The starting design is a 72-residue helical minibinder, modelled against an FHA domain-containing protein from Meloidogyne.

Target: MSFANSIPSIIPSSSTLTSPIITTCENINETSPYKQDNQQQQQNNLNQTRSSPTSVGTPKETSNAGKQPPSKSYCILTPCSNSHPFEERRILVGRSEENAVKIGRSIVRLQPAHSNAIFDCKVLSRNHAILWMNDDVHFIIKDTRSSNGTFINNDRLSLSGEESEPRELFSGDILQLGVEIVDNAKKGFLKCFNFYFFVILWFEMTNYLFLNNI

Starting binder: DKEELEKLQEQLFETFKDFPKLKKKSKEKLKKLFREVDLVFKNHGNDIEIVIKKLKETLKKIREVFREDAKQ

Predicted starting complex, target first:
């Protein structure tokens, strides 16, 4: 004789709020790096519209006859202090959209490394954004329909689930991938990724020094 | 010449490490100087002597921004 009706219909009924709010790269080491409305931070050289001049009537062989572009270009991603933690990245940047660097969440056969833009956090979409260098030696990023968004200096590139227009990146820009979200499993928040973007353009003859630092 | 260019690029890389510590006004000045560096390579990438000369000039300006920032 041993009937034990077991158990357990404990229902956790503590759902409070629905969606996370957008967060920015704040509290690096100053208290004023939050977003600044009414500031014209991008008016000087960055007043270019969303459409990058990637194919400005480029006959592929005429205007650059005496000039040789850099053979290789790298970017450095340096985490902000309030970012989801990651080791600094140093990434070879492809020379066309077709050969772009993939930015996104890790999958089984593509894991984080110091030479890629793959991160192990569900804040990111698997296909979050792409980054490449165009024929004019401009560094270009495009959001590829991410759920939680891509931001350059607090400016969101596109609505959730929509591909963005191409946007130019410069050294010292702050990129944000995703937003802080609620993590119900851990009863807390998952931080987004915030980092400074830097570029190194060089000839083949200088790649030894840069690569050996990895 | 190759060694000189590598040394200058290493100096540039070291400025990236200290960039986050700058005050906002100094960061904006330095972003413009970083763009000047990119333009040196874009416009003069075929002539290592010109690249070295202009990179030295720009690095001097970069170091001055750091000095001004430290004075407050």
């Amino acid at each position: 004789m041993s009937f034990a009706n077991s158990i357990p219909s404990i229902i956790p009924s503590s759902s409070t709020l629905t969606s996370p709010i957008i967060t920015t790269c704040e509290n690096i080491n100053e208290t004023s790096p939050y977003k600044q409305d009414n500031q014209q931070q991008q008016q000087n050289n960055l007043n270019q519209t969303r459409s990058s001049p990637t194919s400005v009537g480029t006959p592929k062989e005429t205007s650059n006859a005496g000039k040789q572009p850099p053979s290789k270009s790298y970017c450095i991603l340096t985490p902000c202090s309030n970012s989801h933690p990651f080791e600094e990245r140093r990434i070879l940047v492809g020379r066309s959209e077709e050969n772009a660097v993939k930015i996104g969440r890790s999958i089984v056969r593509l894991q984080p490394a110091h030479s890629n833009a793959i991160f192990d956090c569900k804040v990111l979409s698997r296909n979050h954004a792409i980054l490449w260098m165009n024929d004019d030696v401009h560094f270009i990023i495009k959001d590829t329909r991410s759920s939680n968004g891509t931001f350059i200096n607090n400016d969101r590139l596109s609505l959730s689930g929509e591909e963005s227009e191409p946007r130019e990146l410069f050294s010292g820009d702050i990129l944000q991938l995703g937003v802080e979200i609620v993590d119900n499993a851990k009863k807390g928040f998952l931080k987004c990724f915030n980092f400074y973007f830097f570029v190194i353009l060089w000839f083949e003859m200088t790649n030894y020094l840069f690569l050996n630092n990895i | 010449d190759k060694e000189e260019l590598e040394k200058l690029q290493e100096q540039l890389f070291e400025t990236f490490k200290d960039f986050p510590k700058l005050k906002k006004k100094s960061k904006e000045k330095l972003k413009k100087l970083f763009r000047e560096v990119d333009l040196v390579f874009k416009n003069h990438g075929n002539d290592i002597e010109i690249v070295i000369k202009k990179l030295k000039e720009t690095l001097k300006k970069i170091r001055e921004v750091f000095r001004e920032d430290a004075k407050q």

Helix 1 lays F13, F16 and F19 across a largely hydrophobic strand surface that includes target I76, Y196, F198 and I200. From helix 2, K31 forms a salt bridge with target D173, F34 and R35 rest near target F170 and S171, and K42 hydrogen-bonds to target H138. All structures and outcomes here are computed, and none is measured. Each step edits the incumbent, the best binder so far.

Step 1 is R35→L + F41→Y + K42→M. R35 touches target F170, F41 target L201, and K42 target V137 and H138. The variant comes out far behind in the prediction. In a shifted pose, L35 and Y41 keep their partners and Y41 adds target F203, while M42 loses the hydrogen bond. No single edit can be blamed.

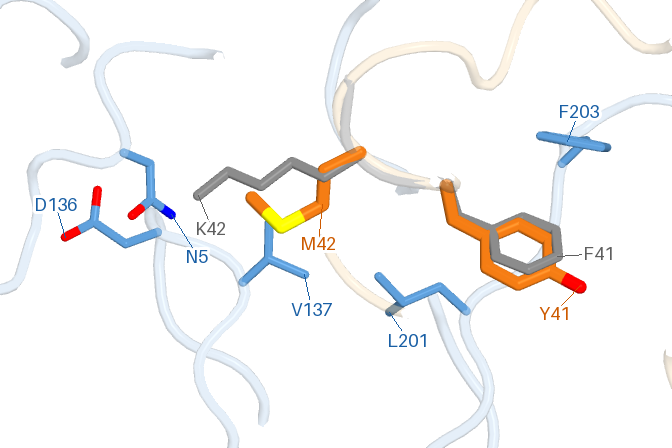
K42→M and F41→Y near target D136, V137, L201 and F203, with old side chains gray, new ones orange and target residues blue. Here and below, any dashes link polar atoms that lie close in one sampled model; the discussion ignores those that don't recur across predictions.

Step 2, E28→P, changes a helix 2 residue with no lasting target contact. Predicted binding is sharply reduced. P28 has no steady partner either, but the binder moves and F13 leaves target I76. Proline lacks the backbone NH that helical hydrogen bonding needs, so it probably distorts the helix.

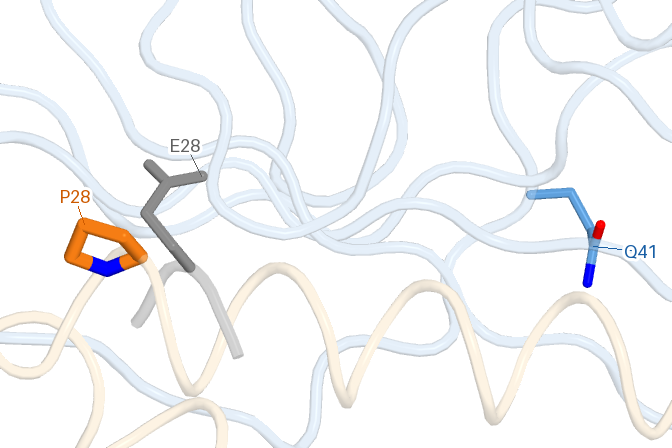
E28→P, shown with target Q41.

Step 3 is E6→Q + F16→Y + L39→D. E6 grazes target T206 and L209, F16 lies against target I76, F198 and I200, and L39 has no steady partner. This design outperforms the incumbent in silico, and all three edits carry forward. Y16 contacts target S171, F198 and V199 and hydrogen-bonds to the V199 backbone. Q6 and D39 contribute little contact, and binder I48 leaves target M205. The added hydroxyl plausibly anchors the ring, though its effect is not isolated.

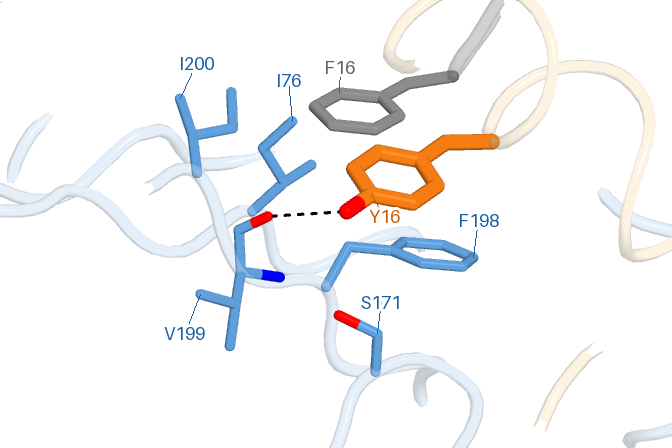
F16→Y among target I76, S171, F198, V199 and I200.

Step 4, R35→M, replaces the arginine resting on target F170. The result is a much poorer predicted binder. M35 still reaches F170, in a shifted pose, which suggests that arginine supplies something beyond nonpolar contact, perhaps its charge.

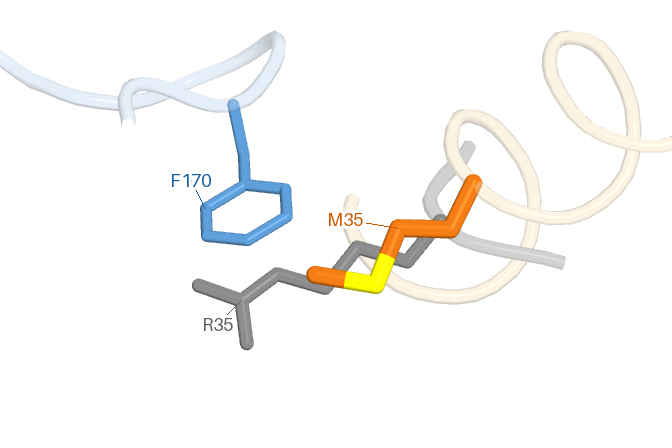
R35→M beside target F170.

Step 5, N46→T, alters a loop residue that brushes target G66, K67, Q68 and F203. Predicted binding is essentially unchanged, and N46 stays. T46 skims target K67, Q68 and P69, while binder F34 leaves target F198 as the pose moves. Such light loop contacts probably count for little.

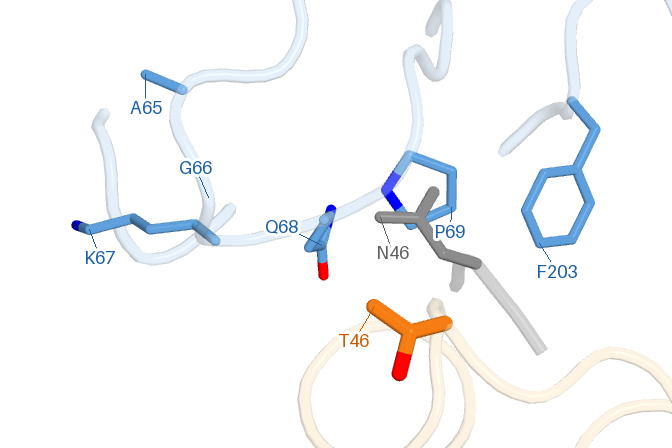
N46→T near target G66, K67, Q68, P69 and F203.

Step 6, F34→L, swaps the helix 2 ring that sits against target S171 and F198. The variant is far inferior by the score. The binder shifts, and L34 retains only target S171. Leucine is hydrophobic too, but may not fill the space of a broad, flat ring.

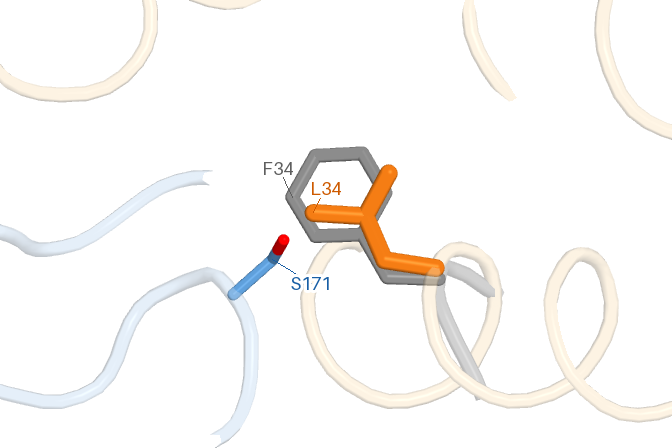
F34→L beside target S171.

Step 7 is F13→E, in helix 1, where the ring contacts target I76, R90 and I200. Predicted binding is improved, and E13 joins the incumbent. The pose adjusts and the glutamate forms a salt bridge with target R90. Pairing with that positive charge appears to suit this spot better than covering it with a ring.

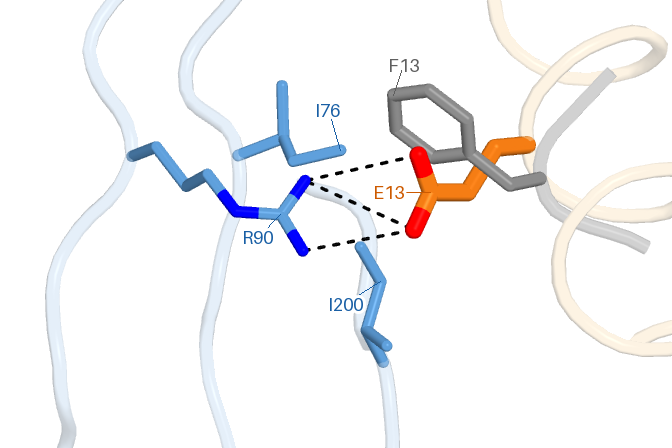
F13→E with target I76, R90 and I200.

Step 8 is F34→K. In the new incumbent, the ring's only firm partner is target S171. The variant underperforms badly in silico. No reliable pose emerges, so its contacts cannot be read, but a charge may be costly so near the hydrophobic patch.

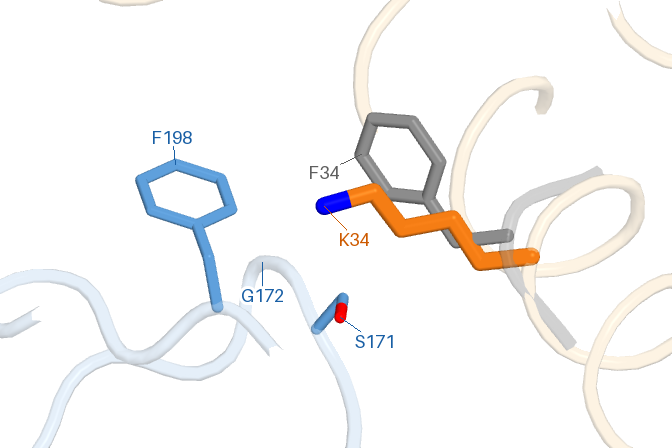
F34→K overlaid on the earlier pose, near target S171, G172 and F198.

Step 9, F34→N, exchanges the same ring on target S171 for a small, neutral amide. It falls far behind in the prediction, with no dependable placement. With aliphatic, charged and polar replacements all doing poorly, the ring's size and shape seem to matter, possibly also for supporting the binder's own helices.

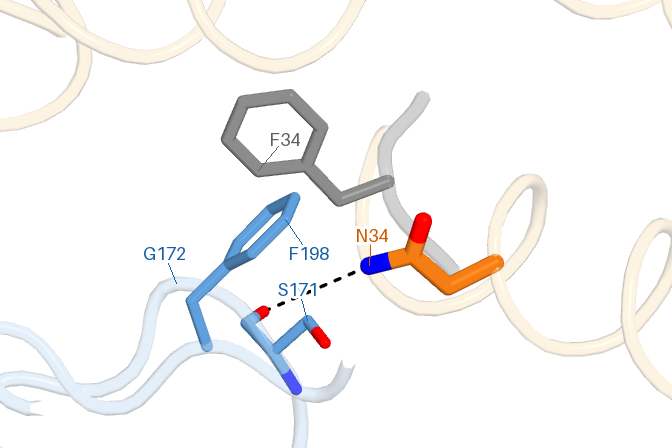
F34→N near target S171, G172 and F198.

Step 10, F19→L, changes the helix 1 ring nestled against target G172, Y196 and F198. Predicted binding is greatly reduced, and the binder's position becomes uncertain. Leucine probably cannot reproduce the fit of a flat ring against a glycine and two aromatics.

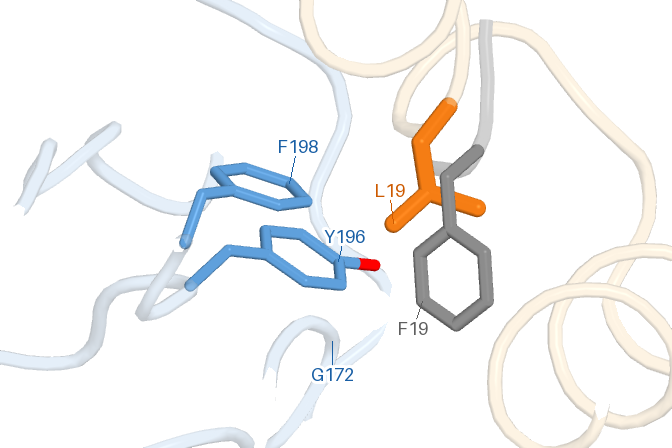
F19→L with target G172, Y196 and F198.

Step 11, K42→L, removes the lysine that leans on target V137 and hydrogen-bonds to target H138. The two designs are about level by the score, so the incumbent stands. L42 only grazes target D136 and H138. The lysine's contacts apparently bring little net benefit.

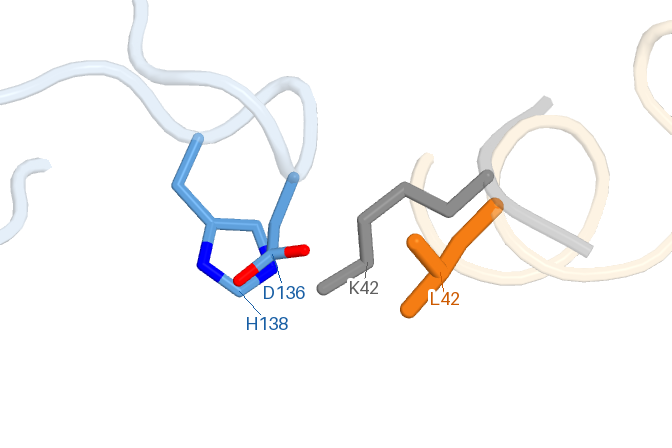
K42→L near target D136 and H138.

Step 12 is F19→L + K27→L + K42→Q. F19 sits against target G172, Y196 and F198, K27 brushes target Y196, and K42 engages target V137 and H138. The combination is a far poorer predicted binder and has no trustworthy pose. F19→L did similar damage alone and could account for this, leaving the other edits' effects unknown.

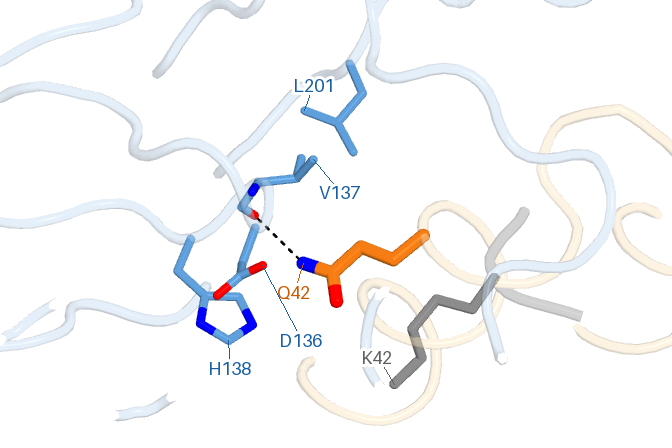
K42→Q near target D136, V137, H138 and L201.

Step 13 is K31→I + F41→M + G45→A. K31 touches target G172 and pairs with target D173, F41 contacts target L201 and F203, and loop residue G45 skims that same F203. Predicted binding is about the same, and no edit is kept. I31 and M41 preserve the packing, and A45 settles against target F203. In the shifted pose, binder Y16 and F19 lose some contacts, while R35 bonds to the target S171 backbone and takes over the D173 salt bridge. Gains and losses may cancel.

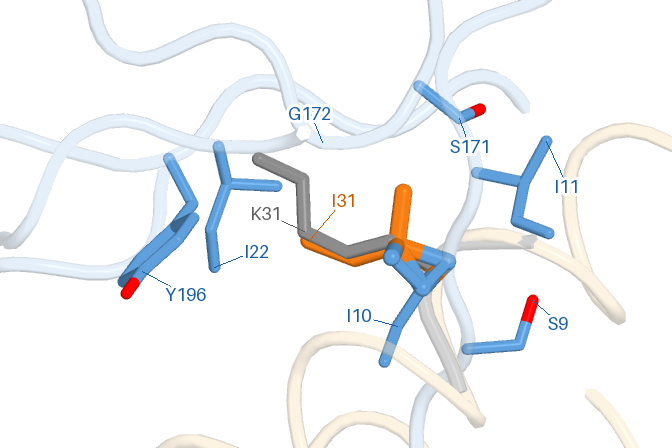
K31→I with target residues including S171, G172 and Y196.

Step 14, R35→F, puts an aromatic ring where arginine meets target F170. It underperforms the incumbent in silico. F35 keeps that contact as the pose moves, so ring-to-ring packing seems an inadequate substitute for the long, charged side chain.

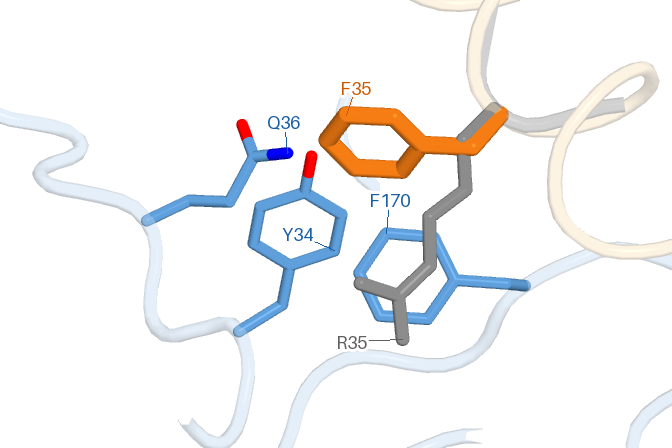
R35→F with target Y34, Q36 and F170.

Step 15, K42→R, replaces the lysine at target V137 and H138 with another positive residue. It comes out ahead in the prediction and becomes the incumbent. R42 lies against both, keeps the H138 hydrogen bond and adds one to the V137 backbone. Binder E13 also gains contact with target Y74. Arginine's longer reach and extra hydrogen-bond donors likely achieve what lysine and leucine cannot.

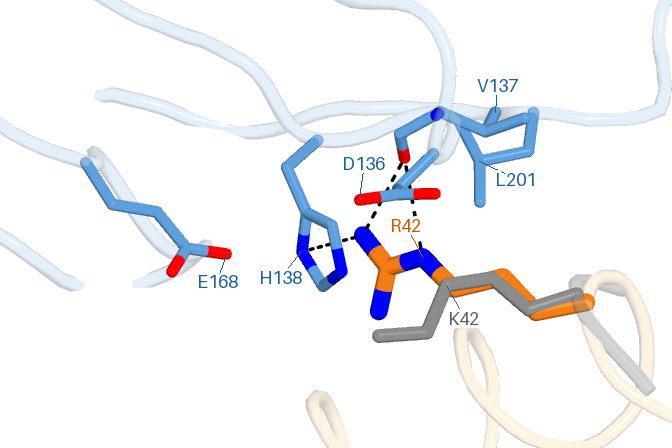
K42→R among target D136, V137, H138, E168 and L201.

Step 16, F41→A, trims a ring that now rests on target L201 and W202. Predicted binding hardly changes, and F41 is retained. A41 touches the same pair in a shifted pose. Binder V51 reaches target W202 and K27 reaches target Y196, while Y16 trades target S171 for I76 and E13 leaves target Y74. This resettling may compensate for the missing bulk.

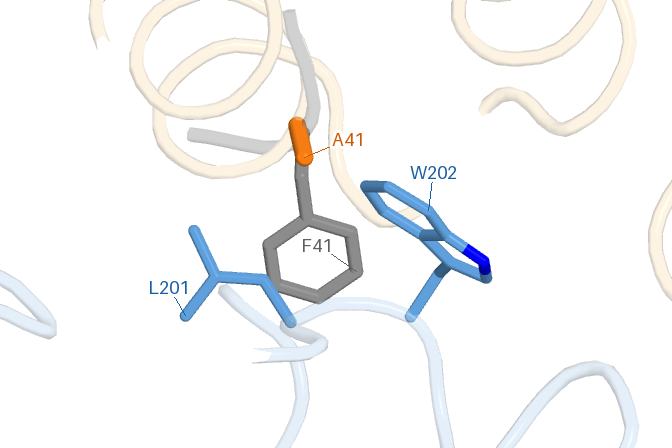
F41→A beside target L201 and W202.

Step 17, R35→W, substitutes a larger aromatic for the arginine on target F170. The variant is inferior by the score. W35 contacts target R50 and F170 and hydrogen-bonds to the target S171 backbone. The binder moves, and although D38 and F41 gain contacts, Q9 leaves target W202, L12 leaves target I200, and Y16 loses its hydrogen bond to target S171. Those losses, along with the missing charge, may outweigh the gains.

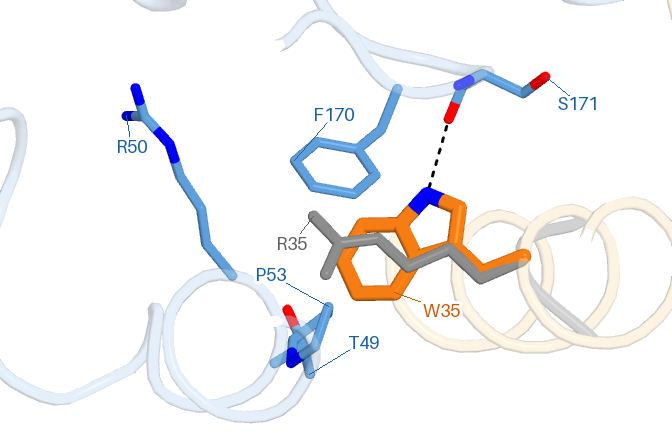
R35→W with target residues including R50, F170 and S171.

The best design overall comes from step 15 and carries E6→Q + F13→E + F16→Y + L39→D + K42→R. It is a far better predicted binder than the start, with a confidently modelled interface.

Final binder: DKEELQKLQEQLEETYKDFPKLKKKSKEKLKKLFREVDDVFRNHGNDIEIVIKKLKETLKKIREVFREDAKQ

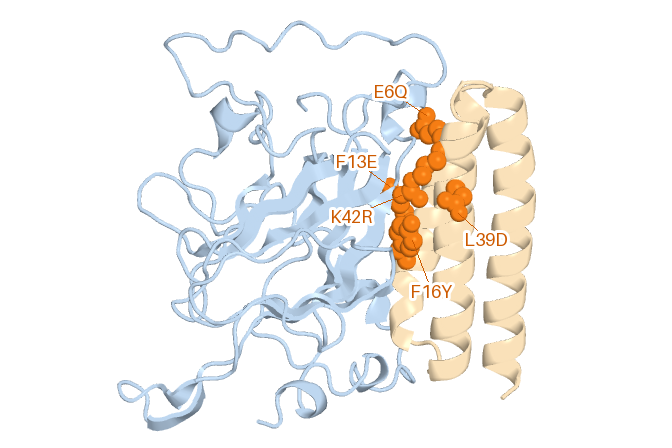
The final complex, with the target pale blue, the binder pale orange and side chains that differ from the start as orange spheres.

Against this target, the predictions favor an aromatic center flanked by matched polar groups. Binder F19 fits against target G172, Y196 and F198, and F34 against target S171, with leucine inadequate at either position. Y16 combines packing with hydrogen bonds to target S171 and the V199 backbone, though it arrives alongside other edits. Around this center, the preferred residues are glutamate at 13 for target R90, arginine at 42 for target V137 and H138, and arginine at 35 beside target F170.

Binder positions 41 and 46 look more tolerant, and the K31 salt bridge can be lost in a variant where R35 takes it over. The predictions argue against removing the rings at 19 and 34, putting hydrophobic residues at 35, and placing proline within helix 2, even at a position with no steady target contact.